Mutational analysis of a nanobody against a divergent 4Fe-4S mono-cluster protein

The target was a divergent 4Fe-4S mono-cluster domain-containing protein from Bacteroidota.

Target sequence: MKTKEYSNGEITILWKPDRCIHSGVCVKTLPKVYKPIERPWIQIENATSQELIDQVAQCPSGALSIKGH

Starting nanobody, numbered sequentially: EVKLVESGGGLVQPGGSLRLSCAASGRIFSIFMTGWYRQTPGKQRDLVAGILSDGYTLYGDSVKGRFTISRDNTKNTVYLQMNSLKPEDTAVYYCAAARWDREIGDYYSYWGQGTQVTVSS

Predicted complex (target, then binder):
Amino acid sequence: MKTKEYSNGEITILWKPDRCIHSGVCVKTLPKVYKPIERPWIQIENATSQELIDQVAQCPSGALSIKGH
Amino acid sequence: EVKLVESGGGLVQPGGSLRLSCAASGRIFSIFMTGWYRQTPGKQRDLVAGILSDGYTLYGDSVKGRFTISRDNTKNTVYLQMNSLKPEDTAVYYCAAARWDREIGDYYSYWGQGTQVTVSS
Repeated sequence: MKTKEYSNGEITILWKPDRCIHSGVCVKTLPKVYKPIERPWIQIENATSQELIDQVAQCPSGALSIKGH
Repeated sequence: EVKLVESGGGLVQPGGSLRLSCAASGRIFSIFMTGWYRQTPGKQRDLVAGILSDGYTLYGDSVKGRFTISRDNTKNTVYLQMNSLKPEDTAVYYCAAARWDREIGDYYSYWGQGTQVTVSS
């Protein structure tokens, strides 16, 4: 599976679909950003970079990460 | 693969109530999220309410406290109870679901045909 990237010009979120356990933590934490029914399903423009960094750290499987961290 | 059929739309007076139903069939065990969207002419579809596979619910700001999403797993049906309806709730309501597809490594979205809800005196 291909790693996917989502950027707001300050940070880039990496999503690794093969590591995703579908815990729902991202949707529950930042529902304005993570929208599985929509495309793109990660709408990075809808939160600050710090909110995104804090949320990504909560991913239990490491499927979400920040590029360069 | 996944088929979604909405029902329960109609005409109702302001302050009234309706319950929408979304019956799901097919490969439903991998559905991660089911939701209700609504669309008025000339506008994009907006999320009204969603329910995750573990039962966690989400609501749009304009419907919090008035609408309730729920699921009956024995009937594979998701409901939207709409109370205290307002004219601005008038729209076509769509059931939608995101299914996880391991082979493509992404979510697949499925959409129903829509049901009209009209709130008018």

All structures and binding outcomes here are predictions, with no experimental measurements behind them.

Variant 1 introduced Y56N, L58W and A96V into the starting nanobody, the first parent. In CDR2, Tyr56 had contacted target Lys28 and Leu58 target Pro31, while Ala96 in CDR3 lay against target Ile37. Carrying these mutations, the binder was predicted to attach far less firmly. No reliable complex emerged, so the cause could not be located.

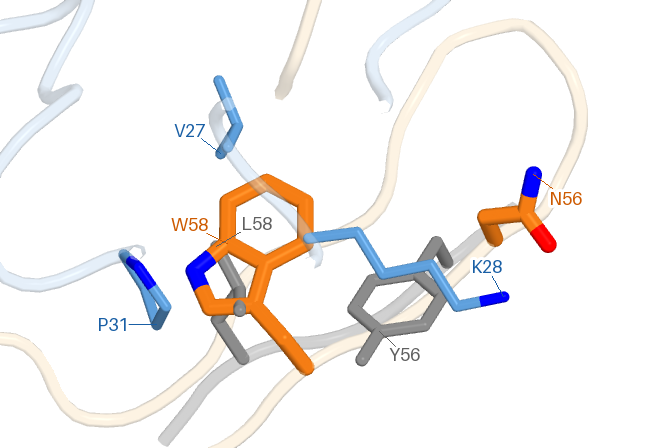
L58W and Y56N near target Val27, Lys28 and Pro31, with old side chains gray, new ones orange and target residues blue. Only one of the repeated predictions is pictured each time, with dashes for its possible hydrogen bonds; the text follows the consensus of the predictions, so the two can differ.

Variant 2 combined F32G, D54E, A97M and Y107T. Phe32 in CDR1 and Tyr107 in CDR3 had both rested on target His22 and Pro36, Asp54 formed a salt bridge with target Lys28, and Ala97 grazed target Ile37. The set seemed to diminish predicted affinity greatly. The binding mode was uncertain, plausibly because two contacting aromatic rings were removed together.

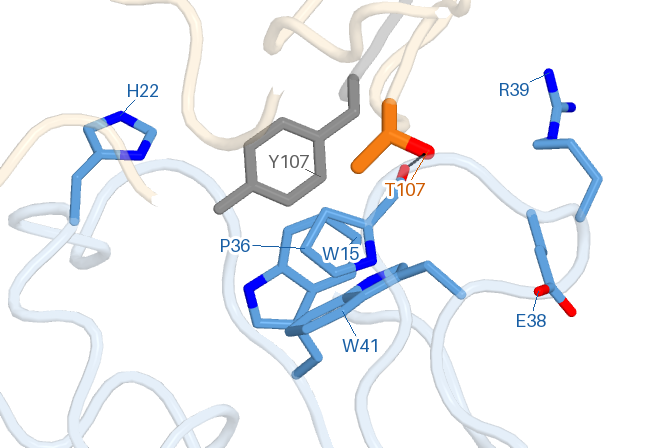
Y107T beside target Trp15, His22, Pro36 and Trp41.

Variant 3 carried F32H, M33V, G35Y and D106V. Next to Phe32, Met33 had covered target Pro36 and Ile37, and Gly35 lay near the latter; Asp106 paired with target Lys4 and touched target Trp15. In modelled binding, the variant was severely impaired. It could not be placed confidently, and weakened CDR1 packing or the removed charge could each have contributed.

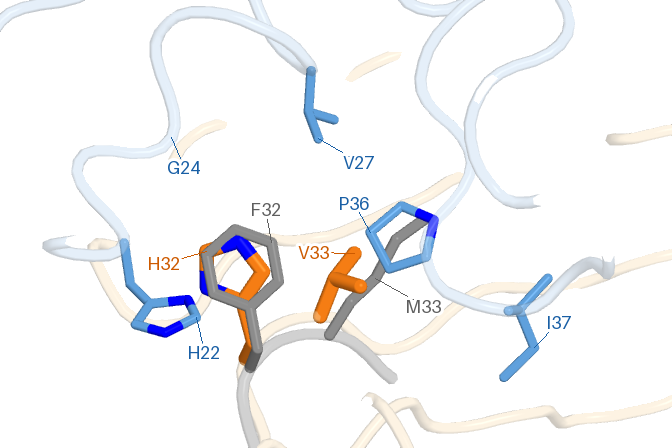
F32H and M33V beside target His22, Pro36 and Ile37.

Variant 4 comprised D54F, R102S and D106T. The aspartates had formed salt bridges with target Lys28 and Lys4, and Arg102 brushed target Met1. Interaction with the target was predicted to be strongly disfavoured. No dependable geometry resulted, perhaps because both lysines lost their acidic partners.

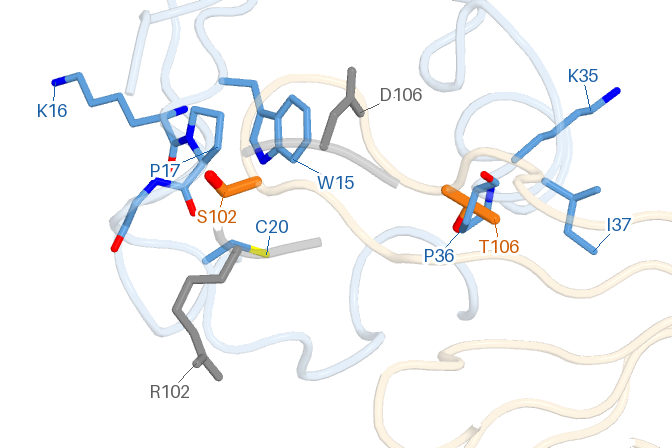
D106T and R102S, with the variant laid onto the parent's pose, near target Trp15, Pro17, Pro36 and Ile37.

Variant 5 brought together F32G, L58W and R102P. Phe32 had contacted target His22, Gly24 and Pro36, Leu58 target Pro31, and Arg102, faintly, target Met1. With these introduced, the computed verdict for binding was impairment. The new contacts were unresolved, although glycine has no side chain to fill the space left by a ring.

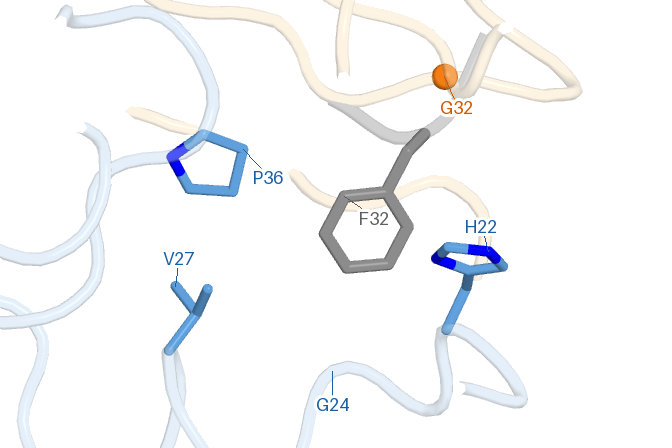
F32G opposite target His22, Gly24, Val27 and Pro36.

Variant 6 contained D54T, L58I, Y107K and S109R. Asp54 and Leu58 had engaged target Lys28 and Pro31, while Tyr107 hydrogen-bonded to target His22 and Ser109 to the backbone of target Ile37. In short, the prediction was far worse. The model settled on no clear arrangement; long cationic side chains may suit this largely aromatic and aliphatic patch poorly.

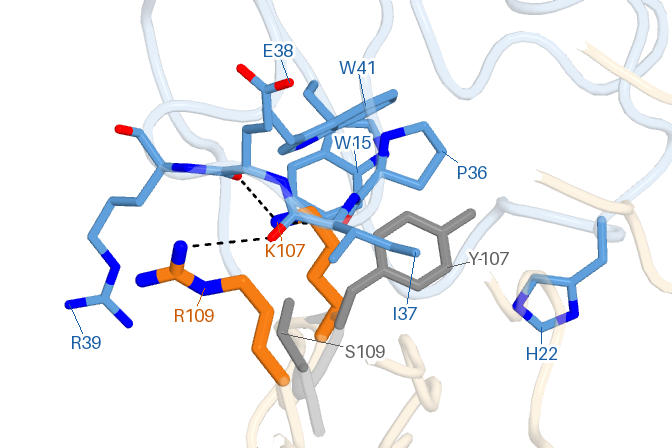
Y107K and S109R near target His22, Ile37, Arg39 and Trp41.

Variant 7 introduced Y56W, W100F and Y108V. Tyr56 had leaned on target Lys28 and Trp100 on target Trp15, Pro17 and His22, whereas Tyr108 had no persistent partner. Carrying these mutations, the binder was expected to attach far more firmly, and it became the parent. Trp56 retained the lysine contact, Phe100 kept its predecessor's partners and added target Met1, and Val108 grazed target Arg39. Arg102 now packed against target Met1 and Tyr107 against target Trp15, although framework Asp61 lost a salt bridge to target Lys32. The smaller CDR3 residues may have let the loop seat more closely, but no mutation was tested alone.

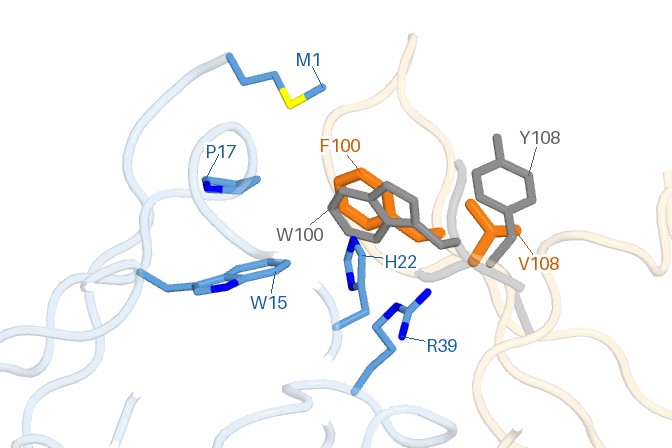
W100F and Y108V with target Met1, Trp15, Pro17, His22 and Arg39.

Variant 8 added M33Y, L52T and W56K to this parent. Met33 had contacted target Pro36 and Ile37, Leu52 target Val27 and Lys28, and Trp56 the same lysine. The mutations appeared to diminish computed affinity sharply. Tyr33 additionally reached target Val27, while Thr52 and Lys56 reached target Gly24. The Asp54 salt bridge disappeared, as did the hydrogen bond from framework Tyr37 to target Glu38. This suggested a shifted interface, possibly aggravated by placing Lys56 against the like-charged target Lys28.

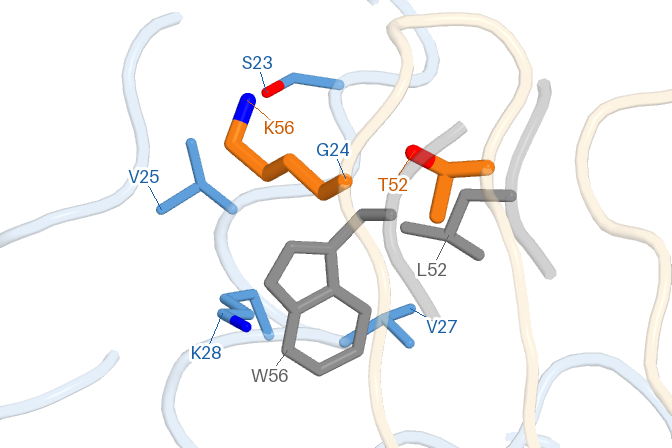
W56K and L52T beside target Gly24, Val25, Val27 and Lys28.

Variant 9 combined T34V, F100Y, G105E and Y107F. Thr34 and Gly105 had made only glancing contacts, while Phe100 and Tyr107 both met target Trp15 and His22. In predicted binding, the variant was impaired. Phe107, lacking the hydroxyl, lost both the hydrogen bond and the packing with target His22, and Tyr100 and Arg102 no longer packed against target Met1. A new backbone hydrogen bond from Glu105 to target Lys4 apparently did not compensate.

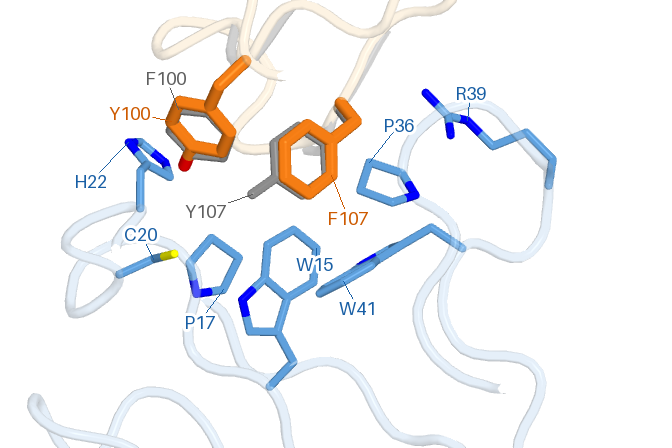
Y107F and F100Y among target Trp15, Pro17, His22 and Trp41.

Variant 10 carried I28V, I104L and D106N. Neither isoleucine had contacted the target consistently, whereas Asp106 paired with target Lys4. The modelled interaction was essentially unaffected, and the parent was kept. Leu104 and Asn106 only skimmed that lysine, and Phe32 lost a contact with target Val27. The salt bridge at position 106 therefore seemed dispensable in this setting.

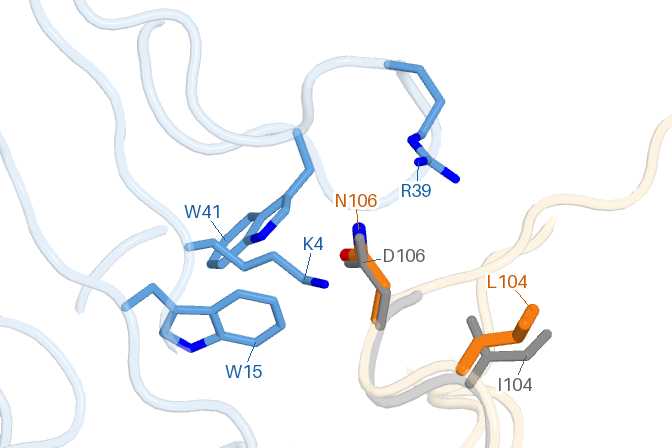
D106N and I104L near target Lys4, Trp15, Arg39 and Trp41.

Variant 11 comprised F32Y, M33A, S53R and W56F. Phe32 had spanned target His22, Gly24, Val27 and Pro36, Met33 covered target Pro36 and Ile37, and Trp56 met target Lys28; Ser53 had no regular partner. Once these were introduced, the predicted verdict was impairment. Phe56 kept the lysine contact. Tyr32 hydrogen-bonded to the backbone of target Gly24 but lost target Val27, while Ala33 lost target Pro36 and Ala96 lost target Ile37. Reduced nonpolar packing probably outweighed the added bond.

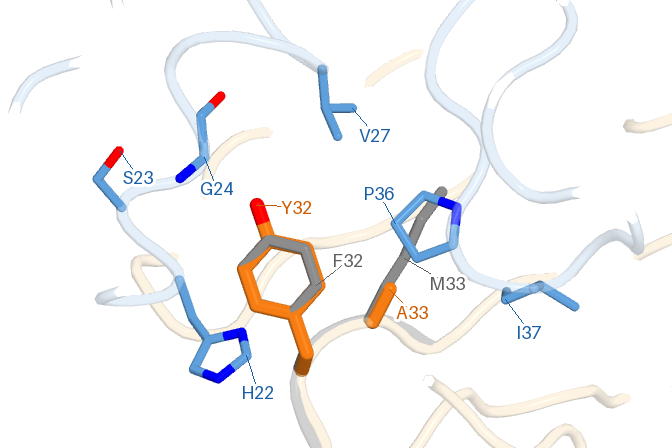
F32Y and M33A facing target His22, Gly24, Pro36 and Ile37.

Variant 12 contained M33S, D54Q, W56L and Y107W. Met33 had rested on target Pro36 and Ile37, Asp54 and Trp56 engaged target Lys28, and Tyr107 sat among target Trp15, His22, Pro36 and Trp41. Put briefly, predicted binding was much worse. No trustworthy complex was obtained. Tryptophan may have been too bulky at 107, but the other mutations confounded that reading.

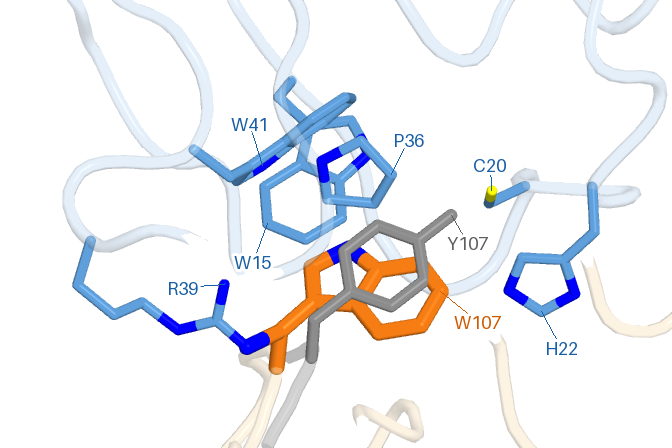
Y107W amid target Trp15, His22, Pro36 and Trp41.

Variant 13 introduced D54T, A98L and D106E. The aspartates had paired with target Lys28 and Lys4, and Ala98 fitted against target Pro36 and Ile37. With these mutations, the binder was predicted to hold far less firmly. Its placement was uncertain; crowding by Leu98 and removal of the charge at 54 were both plausible causes.

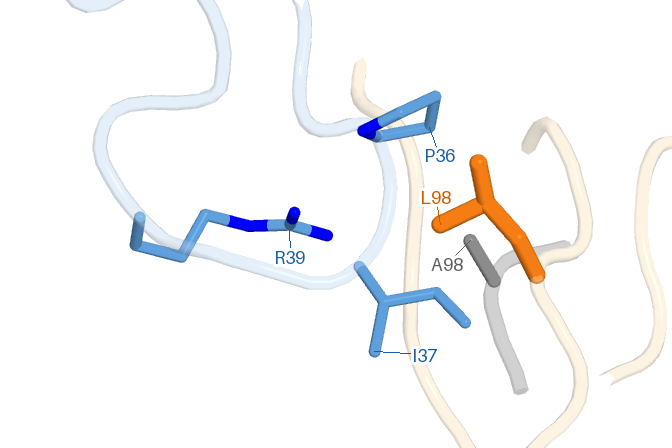
A98L next to target Pro36, Ile37 and Arg39.

Variant 14 combined T34S, S53K, L58N and R102K. Thr34 had grazed target Ile37 and Leu58 target Pro31, Ser53 made no lasting contact, and Arg102 lay against target Met1. The set seemed to enhance predicted affinity and was carried forward as the parent. Contacts at the mutated positions were unchanged, but Trp56 gained packing on target Val27. A subtle CDR2 adjustment may have helped, though the contacts did not clearly explain the gain.

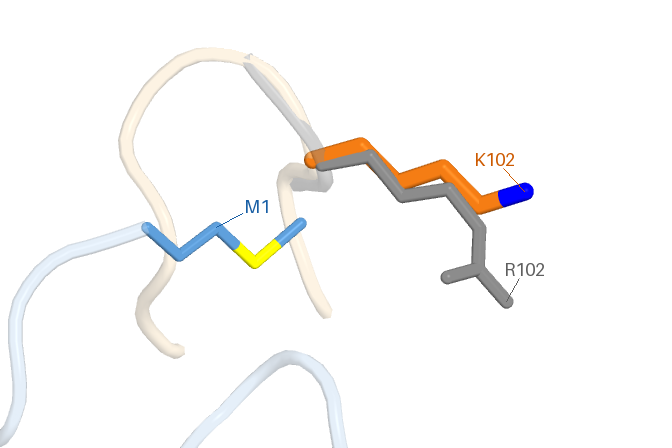
R102K beside target Met1.

Variant 15 added L52P, D54G and F100G to the new parent. Leu52 had contacted target Val27 and Lys28, Asp54 paired with that lysine, and Phe100 touched target Met1, Trp15, Pro17 and His22. In computed binding, the variant was heavily impaired. None of the replacements held a stable contact, and Trp56 and Lys102 lost target Val27 and Met1, respectively. Both CDR2 and CDR3 had probably lost anchoring side chains.

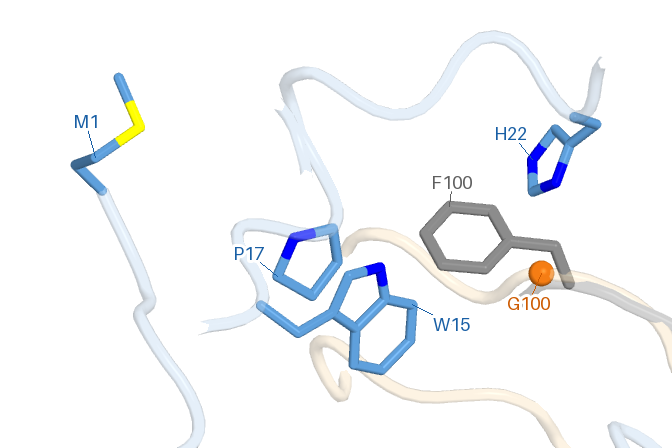
F100G opposite target Met1, Trp15, Pro17 and His22.

Variant 16 carried G35Q, A97Y, D106W and Y107S. Gly35 and Ala97 had bordered target Ile37, Asp106 in this parent formed its salt bridge with target Arg39, and Tyr107 contacted target Trp15, His22, Pro36 and Trp41. Interaction was expected to be strongly disfavoured. No credible binding mode was found, possibly reflecting the missing tyrosine ring and the bulk added elsewhere.

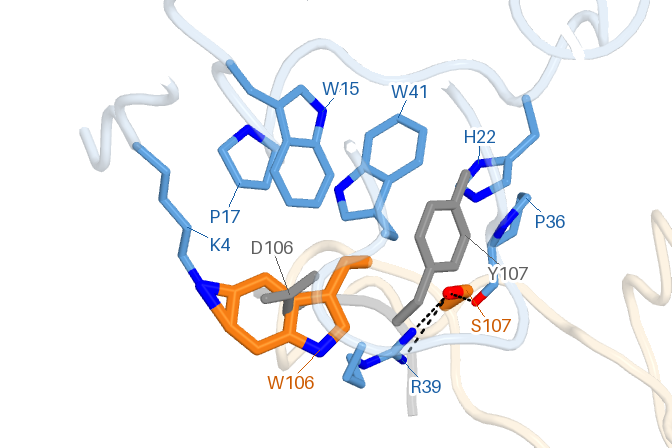
Y107S and D106W near target Trp15, His22, Arg39 and Trp41.

Variant 17 comprised F32L, N58L and A98M. Phe32 had covered target His22, Gly24, Val27 and Pro36, Asn58 brushed target Pro31, and Ala98 met target Pro36 and Ile37. On their introduction, the modelled verdict was impairment. Leu58 and Met98 kept their predecessors' contacts, but Leu32 retained only target His22, and Leu52 and Trp56 both lost target Val27. Leucine seemed unable to replace the broad face of phenylalanine.

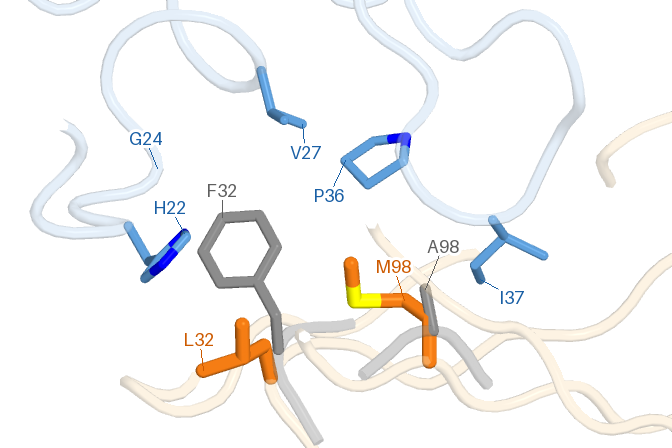
F32L and A98M with target His22, Val27, Pro36 and Ile37.

Variant 18 contained M33E, S34M, W56Y and V108I. Met33 had contacted target Pro36 and Ile37, Ser34 skimmed the latter, Trp56 covered target Val27 and Lys28, and Val108 had no stable partner. In sum, the prediction was far worse. Tyr56 hydrogen-bonded to the backbone of target Lys28 but lost target Val27. Glu33 lost target Ile37, and Phe32 lost target His22, Gly24 and Pro36. A carboxylate against this nonpolar surface may have dislodged CDR1.

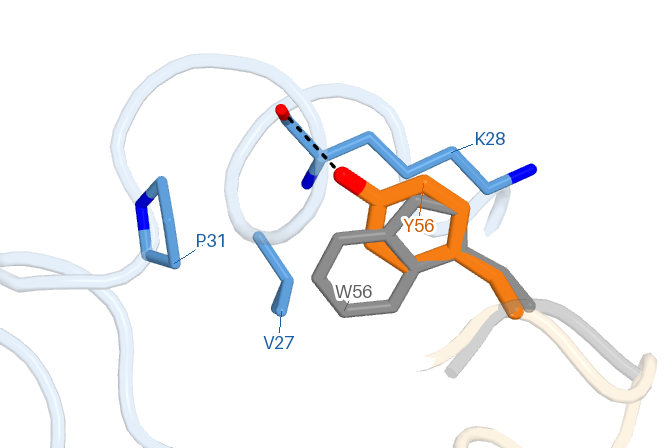
W56Y beside target Val27, Lys28 and Pro31.

Variant 19 introduced F32Y, G35I, N58M and K102L. Phe32 had lain across target His22, Gly24, Val27 and Pro36, Gly35 and Asn58 grazed target Ile37 and Pro31, and Lys102 contacted target Met1. Carrying these mutations, the binder was predicted to attach far less firmly. Tyr32 again bonded to the backbone of target Gly24 and lost target Val27, which Trp56 also lost, while Leu102 scarcely reached target Met1. Ile35 packed against target Ile37, but Tyr37 lost its hold on target Glu38, suggesting that bulk at 35 disturbed this framework contact.

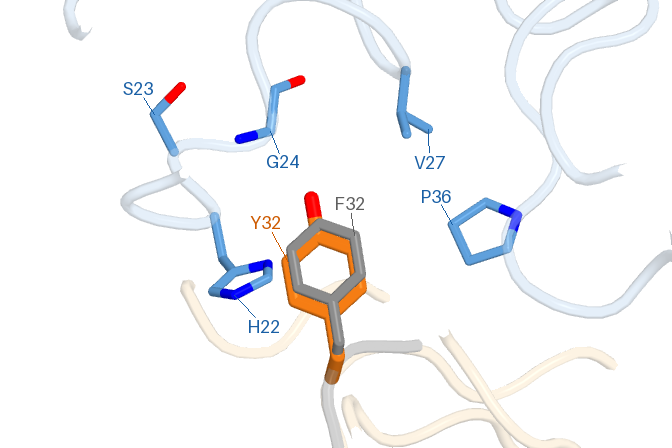
F32Y near target His22, Gly24, Val27 and Pro36.

The best design was variant 14, which carried T34S, S53K, Y56W, L58N, W100F, R102K and Y108V. It was predicted to bind far better than the starting nanobody, with a confidently modelled interface.

Final sequence: EVKLVESGGGLVQPGGSLRLSCAASGRIFSIFMSGWYRQTPGKQRDLVAGILKDGWTNYGDSVKGRFTISRDNTKNTVYLQMNSLKPEDTAVYYCAAARFDKEIGDYVSYWGQGTQVTVSS

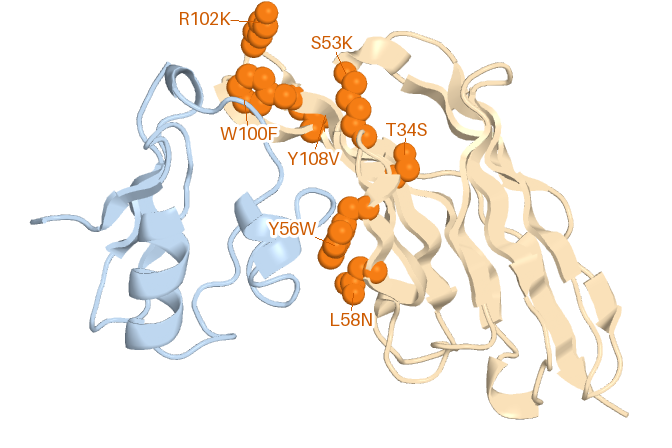
The final complex, with the target pale blue, the binder pale orange and side chains that differ from the start as orange spheres.

Because mutations were always combined, preferences at single positions remain inferences. The predictions favoured aromatic residues around target His22: Phe32 extending to target Val27 and Pro36, Phe100 against target Met1, Trp15 and Pro17, and Tyr107 supplying both a ring and a hydrogen bond. Target Pro36 and Ile37 were best served by nonpolar Met33 and small Ala98, with Ala96 and framework Trp111 also meeting the isoleucine and Ser109 bonding to its backbone. Tyr37 held the adjacent target Glu38. At the helical target residues Val27 and Lys28, the predictions favoured hydrophobic Leu52 and Trp56 together with acidic Asp54.

Binder positions 34, 53, 58, 102 and 108 accepted some change, and Asn was tolerated at 106. The predictions disfavoured variants that removed the rings at 32, 100 or 107, added a hydroxyl at 32 or 100, or dropped the one at 107. The same held for those that replaced Met33 or Asp54, or enlarged the small residues at 35 and 96 to 98, near target Ile37.